The target is a glyoxalase/bleomycin resistance protein/dioxygenase from Actinomycetota.

Target sequence: MARMNPKLTHFAINADDVDATQAFYRAVFGWQFQDYGPPGFVQILDASGSAPIGAIQQRRQLLDDEPTRGFECTFGVDDVEAVRERVLAAGGRILMEKFTISKVGTLIAFEDPGGNPALAMEYDDDAE

Starting binder sequence: SKEEKLEKAFEDYKKWLLKPKEFNKKKGFSKRDFRIPSAAMFLFVASQLKQKYAPKDASEEDKKLVQKYIQKMADFLEKVAQ

Modelled complex:
Amino acid sequence: MARMNPKLTHFAINADDVDATQAFYRAVFGWQFQDYGPPGFVQILDASGSAPIGAIQQRRQLLDDEPTRGFECTFGVDDVEAVRERVLAAGGRILMEKFTISKVGTLIAFEDPGGNPALAMEYDDDAE
Amino acid sequence: SKEEKLEKAFEDYKKWLLKPKEFNKKKGFSKRDFRIPSAAMFLFVASQLKQKYAPKDASEEDKKLVQKYIQKMADFLEKVAQ
């Protein structure tokens, strides 16, 4: 099995008050923001405005009957099916089975044994 | 009707997805700088449609209808991401 080197590619801040949370992180980290998506979703850019890093979003649920607290992190991986198998073998569970968006990627959502939801995504063609 | 509301949601999704295209071009953002955040926005919108129109106890008809529109969103994202 080849060495895996997953990296954080996106994070989503779950918030009951998206506007207040946006103002908080603008003040604390100097992040910039772009309107992109429905009400209750705003894209985070880094402080220079040069790259997207994540989003603030209206709190959603990845766990049954439990609102997601904190940040949902997405990790880019080379082989999402291998990750899926490793999650199950390591005592995690799958929250959302594989979903493919052609030309974008394939992803899963899972819960670790510590009770944290997270996502893994195998991105399609990355024309760097 | 649910279908009319989902059709409107799909039209809104298309507008949201296209909005940053001019901004991203001016900044020199890569395809990756579009594909990563657009996948995140897609997932958020899809989860909201499921919660609103096909909650856990929804009929199979409603689940199929919502899944139809999620697939329409995915097909449109594929077209834009090319």

All structures here are computed, and the effect of each change is judged from a model's prediction, not from measurement.

The first candidate is Phe34→Leu/Met41→Phe, in the binder's second helix. Phe34 grazes the target's Tyr36, while Met41 lies against its Tyr36, Gly37, Pro38 and Phe41. By the model, the pair is less likely to bind than the starting design. Leu34 makes no lasting contact, the new phenylalanine misses Gly37, and the binder's Phe44 and Val45 lose Pro38. A rigid ring may fit this loop less well than flexible methionine, though either change could be responsible.

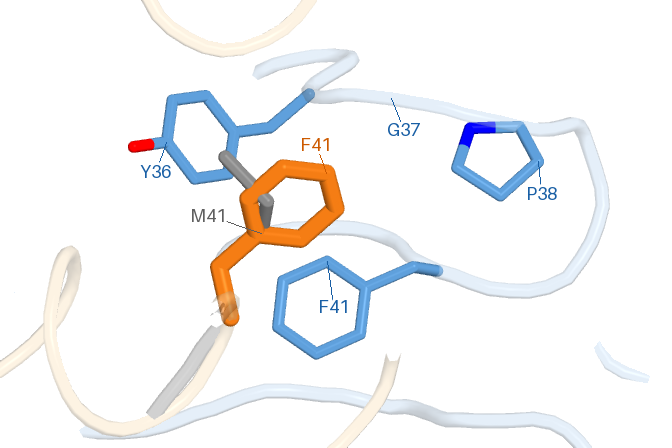
Met41→Phe beside the target's Tyr36, Gly37, Pro38 and Phe41, with the old side chain gray, the new one orange and target residues blue. These views use one predicted model apiece and draw its polar contacts as dashes; the text follows the consensus of the predictions, so the two can differ.

Arg35→Gln/Ala74→Phe spans the second and third helices. Arg35 hydrogen-bonds to the backbone of the target's Lys103 and touches Val104; Ala74 rests on its Phe99. The model finds binding less likely. Gln35 loses the hydrogen bond, and although Phe74 extends to the target's Thr100 and Ile101, the binder's Ala39, Phe42 and Leu43 each give up a hydrophobic partner. The missing bond or crowding by the ring could explain the decline.

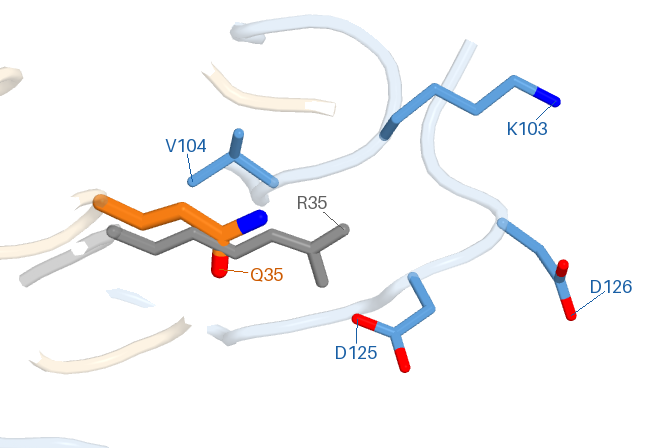
Arg35→Gln near the target's Lys103, Val104, Asp125 and Asp126.

Ser38→Asn alters a second-helix residue that only brushes the target's Tyr36. This candidate is less likely to bind, by the model. Asn38 finds no stable partner, while the binder's Asp33 loses the target's Pro52 and Arg35 loses its bond to Lys103. A larger side chain here may unsettle the way the helix sits.

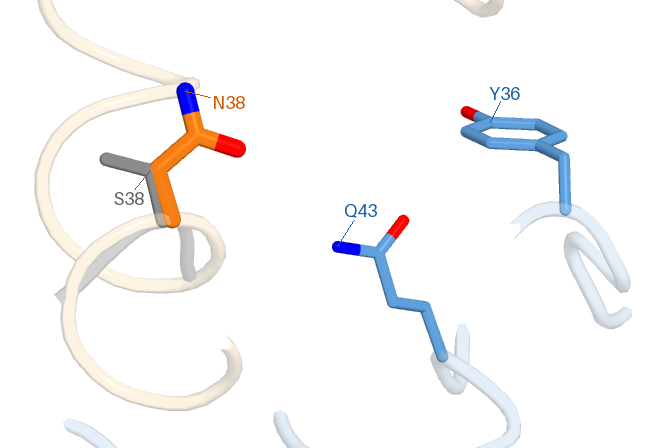
Ser38→Asn with the target's Tyr36 and Gln43.

Ala40→Ile enlarges a second-helix side chain facing the target's His10. The predicted likelihood of binding stays about level. Ile40 keeps His10 and reaches the target's Thr74, but the binder's Leu43 parts from Leu107. There seems to be room for a branched hydrophobic group, without a net reward, so alanine stays.

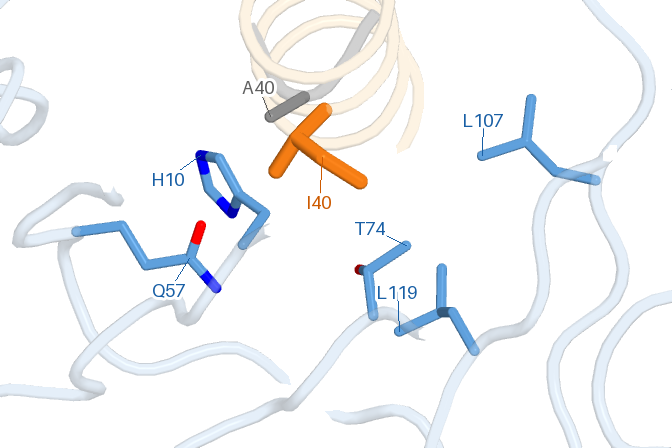
Ala40→Ile among the target's His10, Gln57, Thr74, Leu107 and Leu119.

In Asp33→Phe/Arg35→Asn, the aspartate lies against the target's Pro52 and the arginine engages its Lys103 and Val104. The model rates binding about as likely as before, and neither change is kept. Phe33 covers Ala51 and Pro52, while the binder's Phe29 withdraws from Ser50 and Pro52. Asn35 hydrogen-bonds to the target backbone at Lys103, Val104 and Asp124, and the binder's Arg32 forms a salt bridge with Asp125. Backbone bonding may thus matter more at position 35 than arginine itself.

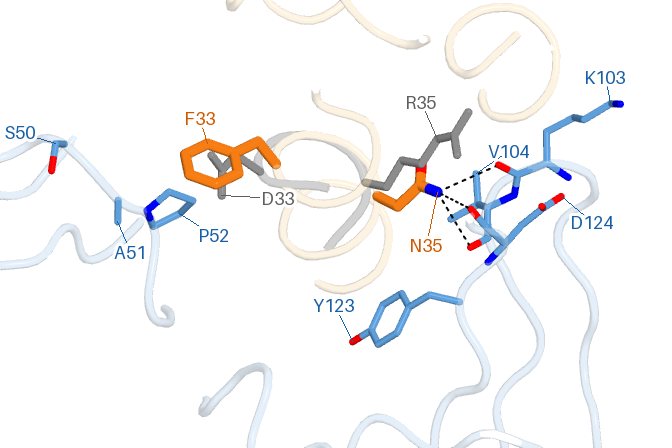
Asp33→Phe/Arg35→Asn with the target's Ser50 to Pro52, Lys103, Val104, Tyr123 and Asp124.

Ser38→Tyr puts a ring in place of the serine that skims the target's Tyr36. Binding becomes less likely in the prediction. Tyr38 holds no consistent contact; the binder's Trp16 gains Pro39 and Lys19 gains Tyr36, but Met41 loses Tyr36. Taken with asparagine, this suggests that position 38 needs to stay small.

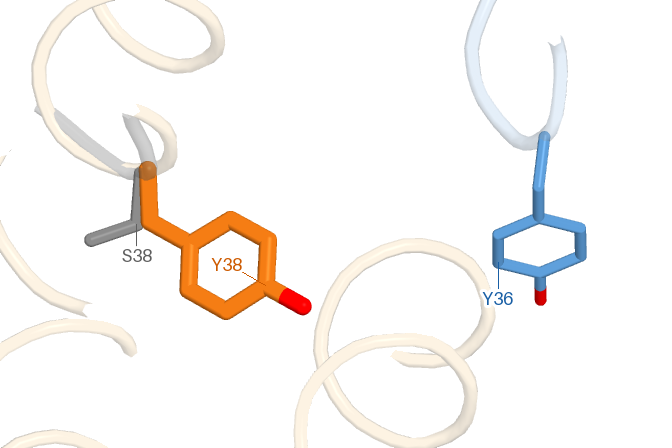
Ser38→Tyr next to the target's Tyr36.

Ser47→Asp/Ala81→Met changes two marginal contacts: Ser47, in the second helix, just reaches the target's Arg60, and Ala81, in the third, its Lys103 and Val104. The model sees little difference in the chance of binding. Asp47 forms no salt bridge with Arg60, despite their opposite charges. Met81 settles against Val104, perhaps offset by the binder's Ala74 leaving Phe99. The starting design remains the running best.

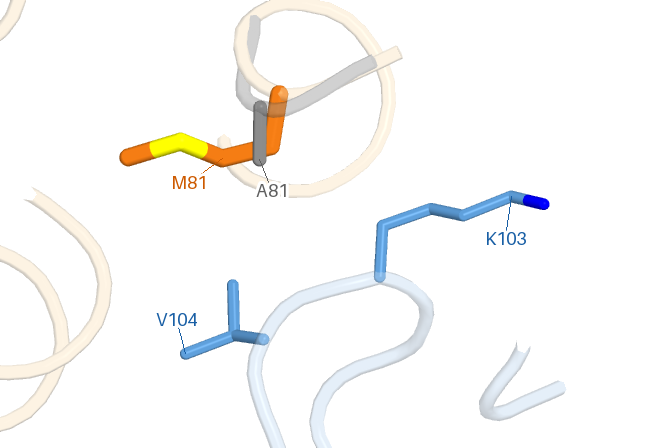
Ala81→Met by the target's Lys103 and Val104.

Asp33→Glu/Pro37→Ser replaces two second-helix residues that both touch the target's Pro52. By the model, this candidate is more likely to bind, and it becomes the running best. Glu33 keeps Pro52, while Ser37 meets the target's Tyr36 and hydrogen-bonds to its Gln43. The binder's Arg35 also gains Asp124, and Ala81 closes on Lys103. Serine offers a hydroxyl and restores the backbone amide hydrogen that proline lacks, which plausibly helps, but its share cannot be separated from the glutamate's.

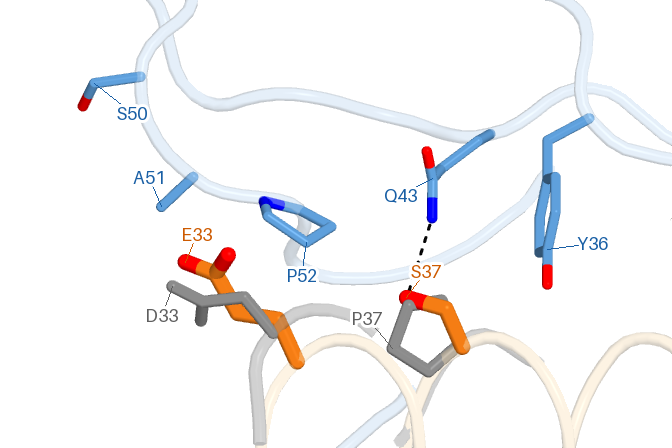
Asp33→Glu/Pro37→Ser with the target's Tyr36, Gln43, Ser50, Ala51 and Pro52.

Asn24→Ser concerns a first-helix residue with no regular target contact. Its modelled prospect of binding is essentially unchanged. Serine also stays clear of the target, as expected for a position outside the interface, and the change is dropped.

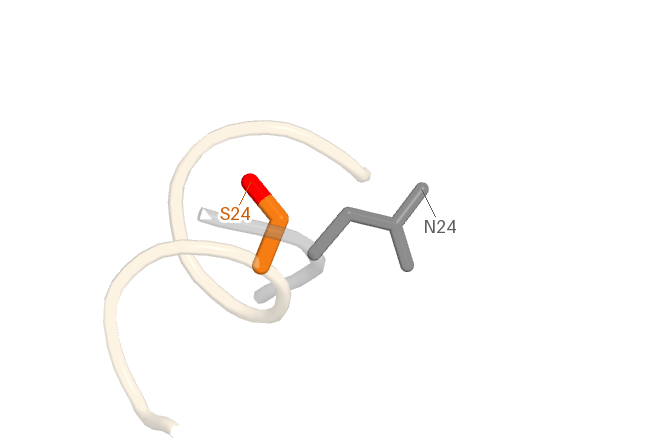
Asn24→Ser, with no target residue near enough to be drawn.

Ser37→Gly/Ser47→Gln removes the serine that engages the target's Tyr36 and Gln43 and lengthens the one at the edge of Arg60. The candidate is about as likely to bind as the running best, by the model, and is not kept. Gly37 loses the hydrogen bond, but Gln47 lies along Arg60, and the binder's Phe23 and Phe29 add contacts. Either the bond is dispensable or these gains compensate.

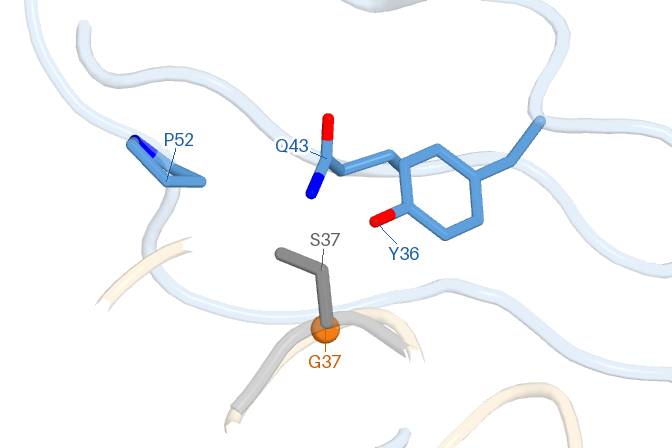
Ser37→Gly near the target's Tyr36, Gln43 and Pro52.

Ala74→Ile/Leu77→Phe adds bulk to the third helix, where Ala74 meets the target's Phe99 and Leu77 its Ile101 and Val104. The model makes binding far less likely. Both new residues keep the same partners, while the binder's Arg35 loses its hold on Asp124. The contacts hardly explain so large a fall. Overfilling a snug hydrophobic patch is possible, and would fit the earlier Phe74 candidate, though neither tests position 74 alone.

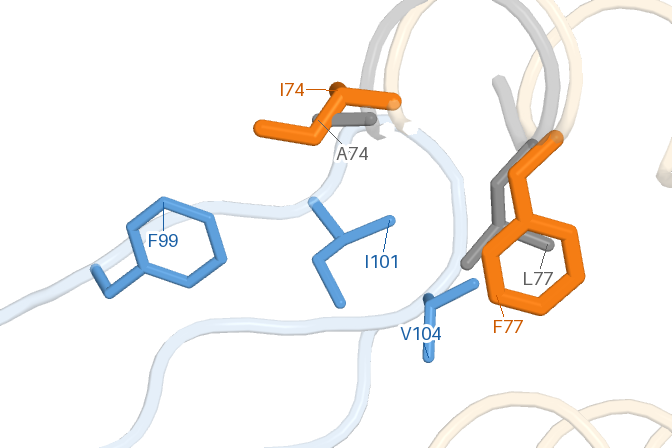
Ala74→Ile/Leu77→Phe against the target's Phe99, Ile101 and Val104.

Next is Ser37→Gln/Glu78→Phe. Ser37 touches the target's Tyr36 and bonds to Gln43; Glu78, in the third helix, lies against its Ser102 and Lys103. Predicted binding is less likely. Gln37 retains the bond but trades Tyr36 for Pro52, and Phe78 keeps the glutamate's neighbors. The binder's Arg35 loses its backbone bond to Asp124. Extra length at 37 or a nonpolar ring beside a polar loop could be the cost.

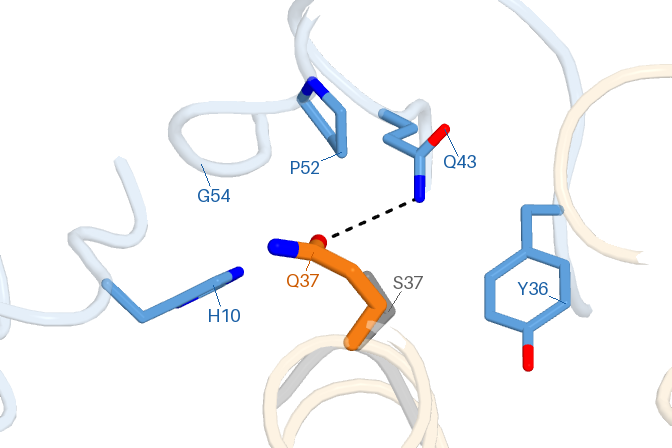
Ser37→Gln among the target's His10, Tyr36, Gln43, Pro52 and Gly54.

Phe29→Glu/Ile36→His makes two hydrophobic residues polar. Phe29, in a binder loop, now touches the target's Tyr36, and Ile36, in the second helix, covers its Thr9, His10 and Tyr123. The likelihood of binding scarcely moves in the model, so the running best stands. Glu29 meets Pro52, His36 misses His10, and the binder's Ser37 loses its partners. New contacts from the binder's Lys21 and Glu22 to the target's Gln34 may balance these losses.

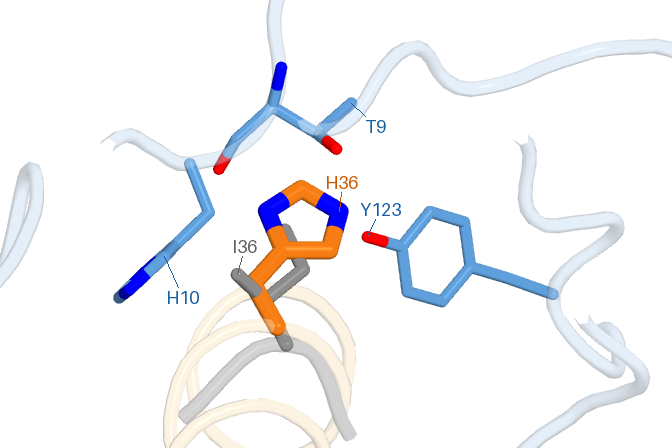
Ile36→His with the target's Thr9, His10 and Tyr123.

Trp16→Tyr shrinks a first-helix ring spread over the target's Gly37, Pro38 and Pro39. By the model, binding is neither more nor less likely. Tyr16 gives up Pro39 but still covers Gly37 and Pro38. Aromatic faces pair well with proline rings, and the smaller one appears sufficient, though tryptophan is retained.

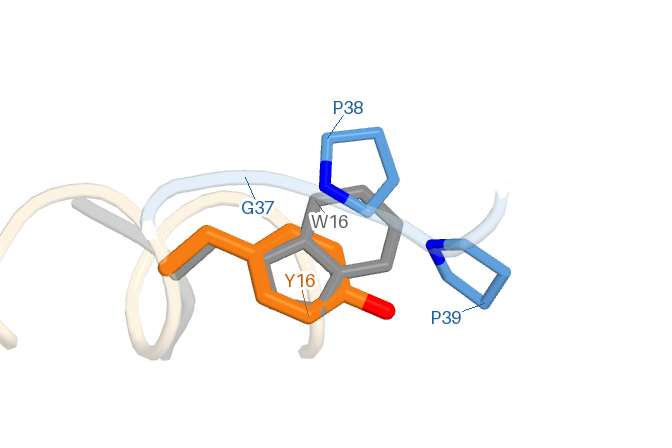
Trp16→Tyr over the target's Gly37, Pro38 and Pro39.

Ser37→Met/Ala81→Leu introduces longer hydrophobic side chains where serine meets the target's Tyr36 and Gln43 and alanine meets its Lys103. The pair is less likely to bind, according to the model. Met37 touches Tyr36, Gln43 and Pro52 without a hydrogen bond, and Leu81 stays on Lys103. The binder's Arg35 leaves Asp124, and Ala39 shifts from Met121 to Val104. As with glutamine, a long residue at 37 may displace the helix, though Leu81 could contribute.

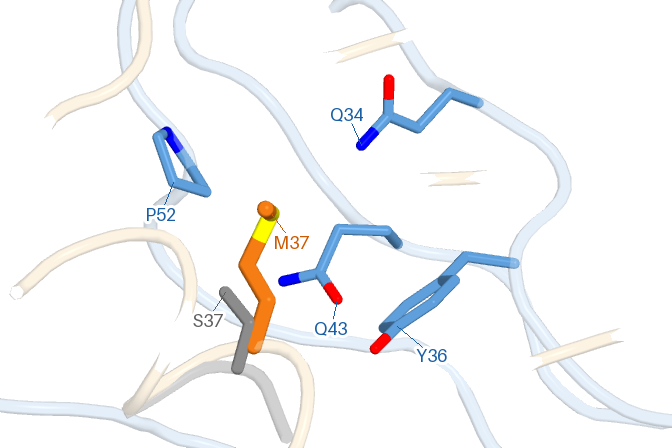
Ser37→Met beside the target's Gln34, Tyr36, Gln43 and Pro52.

Pro20→Leu changes a first-helix proline that touched the target's Tyr36 in the starting design but has no lasting contact in the running best. The model finds this candidate far more likely to bind, and it is carried forward. Leu20 lies against Tyr36, joined there by the binder's Trp16 and Lys19, while Phe23 regains the target's Gln34. Ser37 leaves Tyr36, and Met41 and Phe44 shed contacts with the adjoining loop. Leucine probably both steadies the helix and supplies a hydrophobic surface for the tyrosine ring.

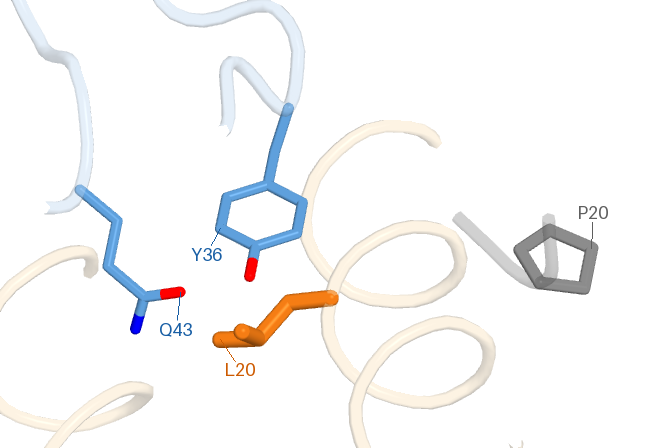
Pro20→Leu near the target's Tyr36 and Gln43, with the earlier binder overlaid on the candidate's pose.

Phe23→Tyr adds a hydroxyl to the first-helix ring that sits on the target's Gln34, Tyr36 and Leu45. Binding is less likely, by the model. Tyr23 keeps those neighbors, but the binder's Trp16 loses Tyr36 and Arg35 loses a backbone bond to Asp125. The hydroxyl gains no hydrogen bond to the target, so it may be an unrewarded polar group in a close-fitting site.

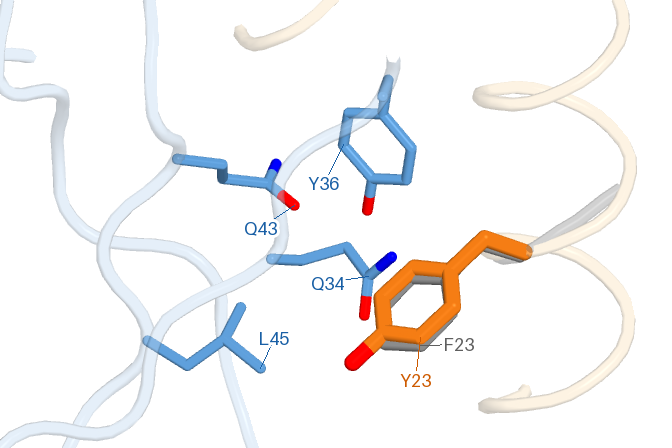
Phe23→Tyr among the target's Gln34, Tyr36, Gln43 and Leu45.

In Leu43→Pro/Glu78→Ile, the second-helix leucine contacts the target's Leu107, while the glutamate hydrogen-bonds to its Ser102 and lies against Lys103. The modelled chance of binding falls sharply. Pro43 still reaches Leu107, but proline tends to distort the middle of a helix. Ile78 touches Ile101 and Ser102, giving up both the bond and Lys103. Either change could do the damage.

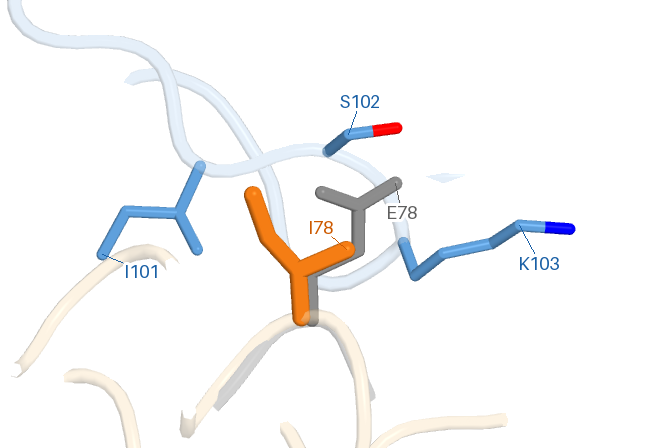
Glu78→Ile with the target's Ile101, Ser102 and Lys103.

Glu78→Leu changes that same partner of the target's Ser102 and Lys103 by itself. The candidate is far less likely to bind, by the model. Leu78 touches both residues but cannot hydrogen-bond through its side chain. The binder's Ala74 also loses Phe99, Gln82 loses Lys103, and Arg35 loses its bond to Asp125. Glutamate's polar, charged tip probably holds the third helix to this loop, a reading consistent with the phenylalanine and isoleucine candidates.

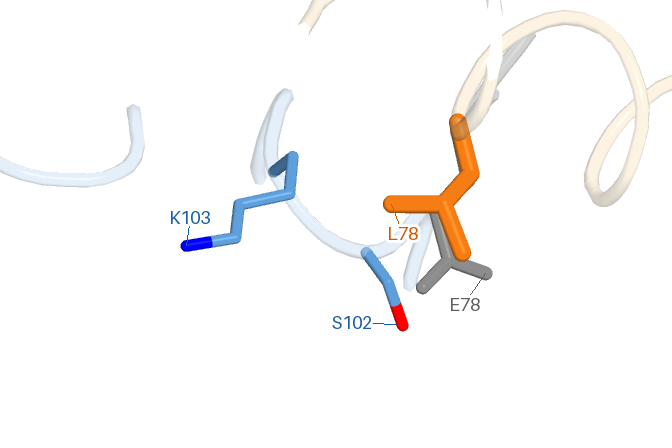
Glu78→Leu beside the target's Ser102 and Lys103.

The best design overall carries Pro20→Leu/Asp33→Glu/Pro37→Ser. It has a confidently predicted interface and is far more likely to bind than the starting design, by the model.

Final binder sequence: SKEEKLEKAFEDYKKWLLKLKEFNKKKGFSKREFRISSAAMFLFVASQLKQKYAPKDASEEDKKLVQKYIQKMADFLEKVAQ

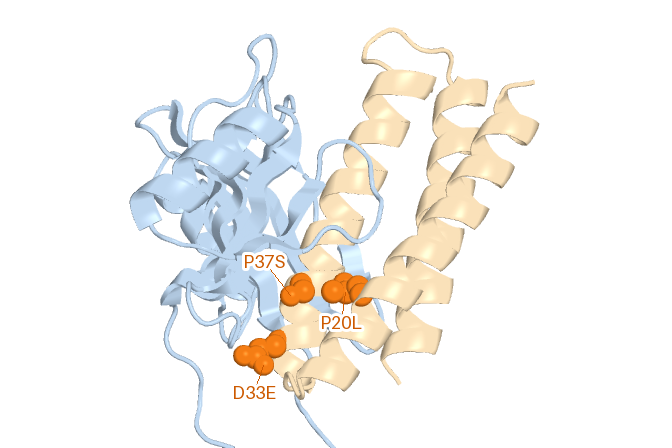
The final complex, with the target pale blue, the binder pale orange and the side chains that differ from the start as orange spheres.

The predictions favor a binder that surrounds the target's Tyr36 and its proline-rich loop with hydrophobic side chains: leucine at binder position 20, phenylalanine at 23, and tryptophan or tyrosine at 16. The second helix supplies the central contacts, with Ile36 and Ala40 at the target's His10, Met41 and Phe44 at its Phe41, Phe42 at Phe99 and Ile101, and Leu43 at Leu107. Small residues are favored at 37 and 38, with Ser37 able to bond to the target's Gln43.

Along the target's stretch from Phe99 to Val104, the model favors the modest bulk of the binder's Ala74 and Leu77, a residue at 35 that can hydrogen-bond to the target backbone, and especially glutamate at 78. Positions 24, 40 and 47 appear more tolerant. The clearest things to avoid are a hydrophobic residue at 78, enlargement at 38, a hydroxyl on the ring at 23 and proline at 20. Paired changes also argue, less directly, against long side chains at 37, added bulk at 74 and 77, and proline at 43.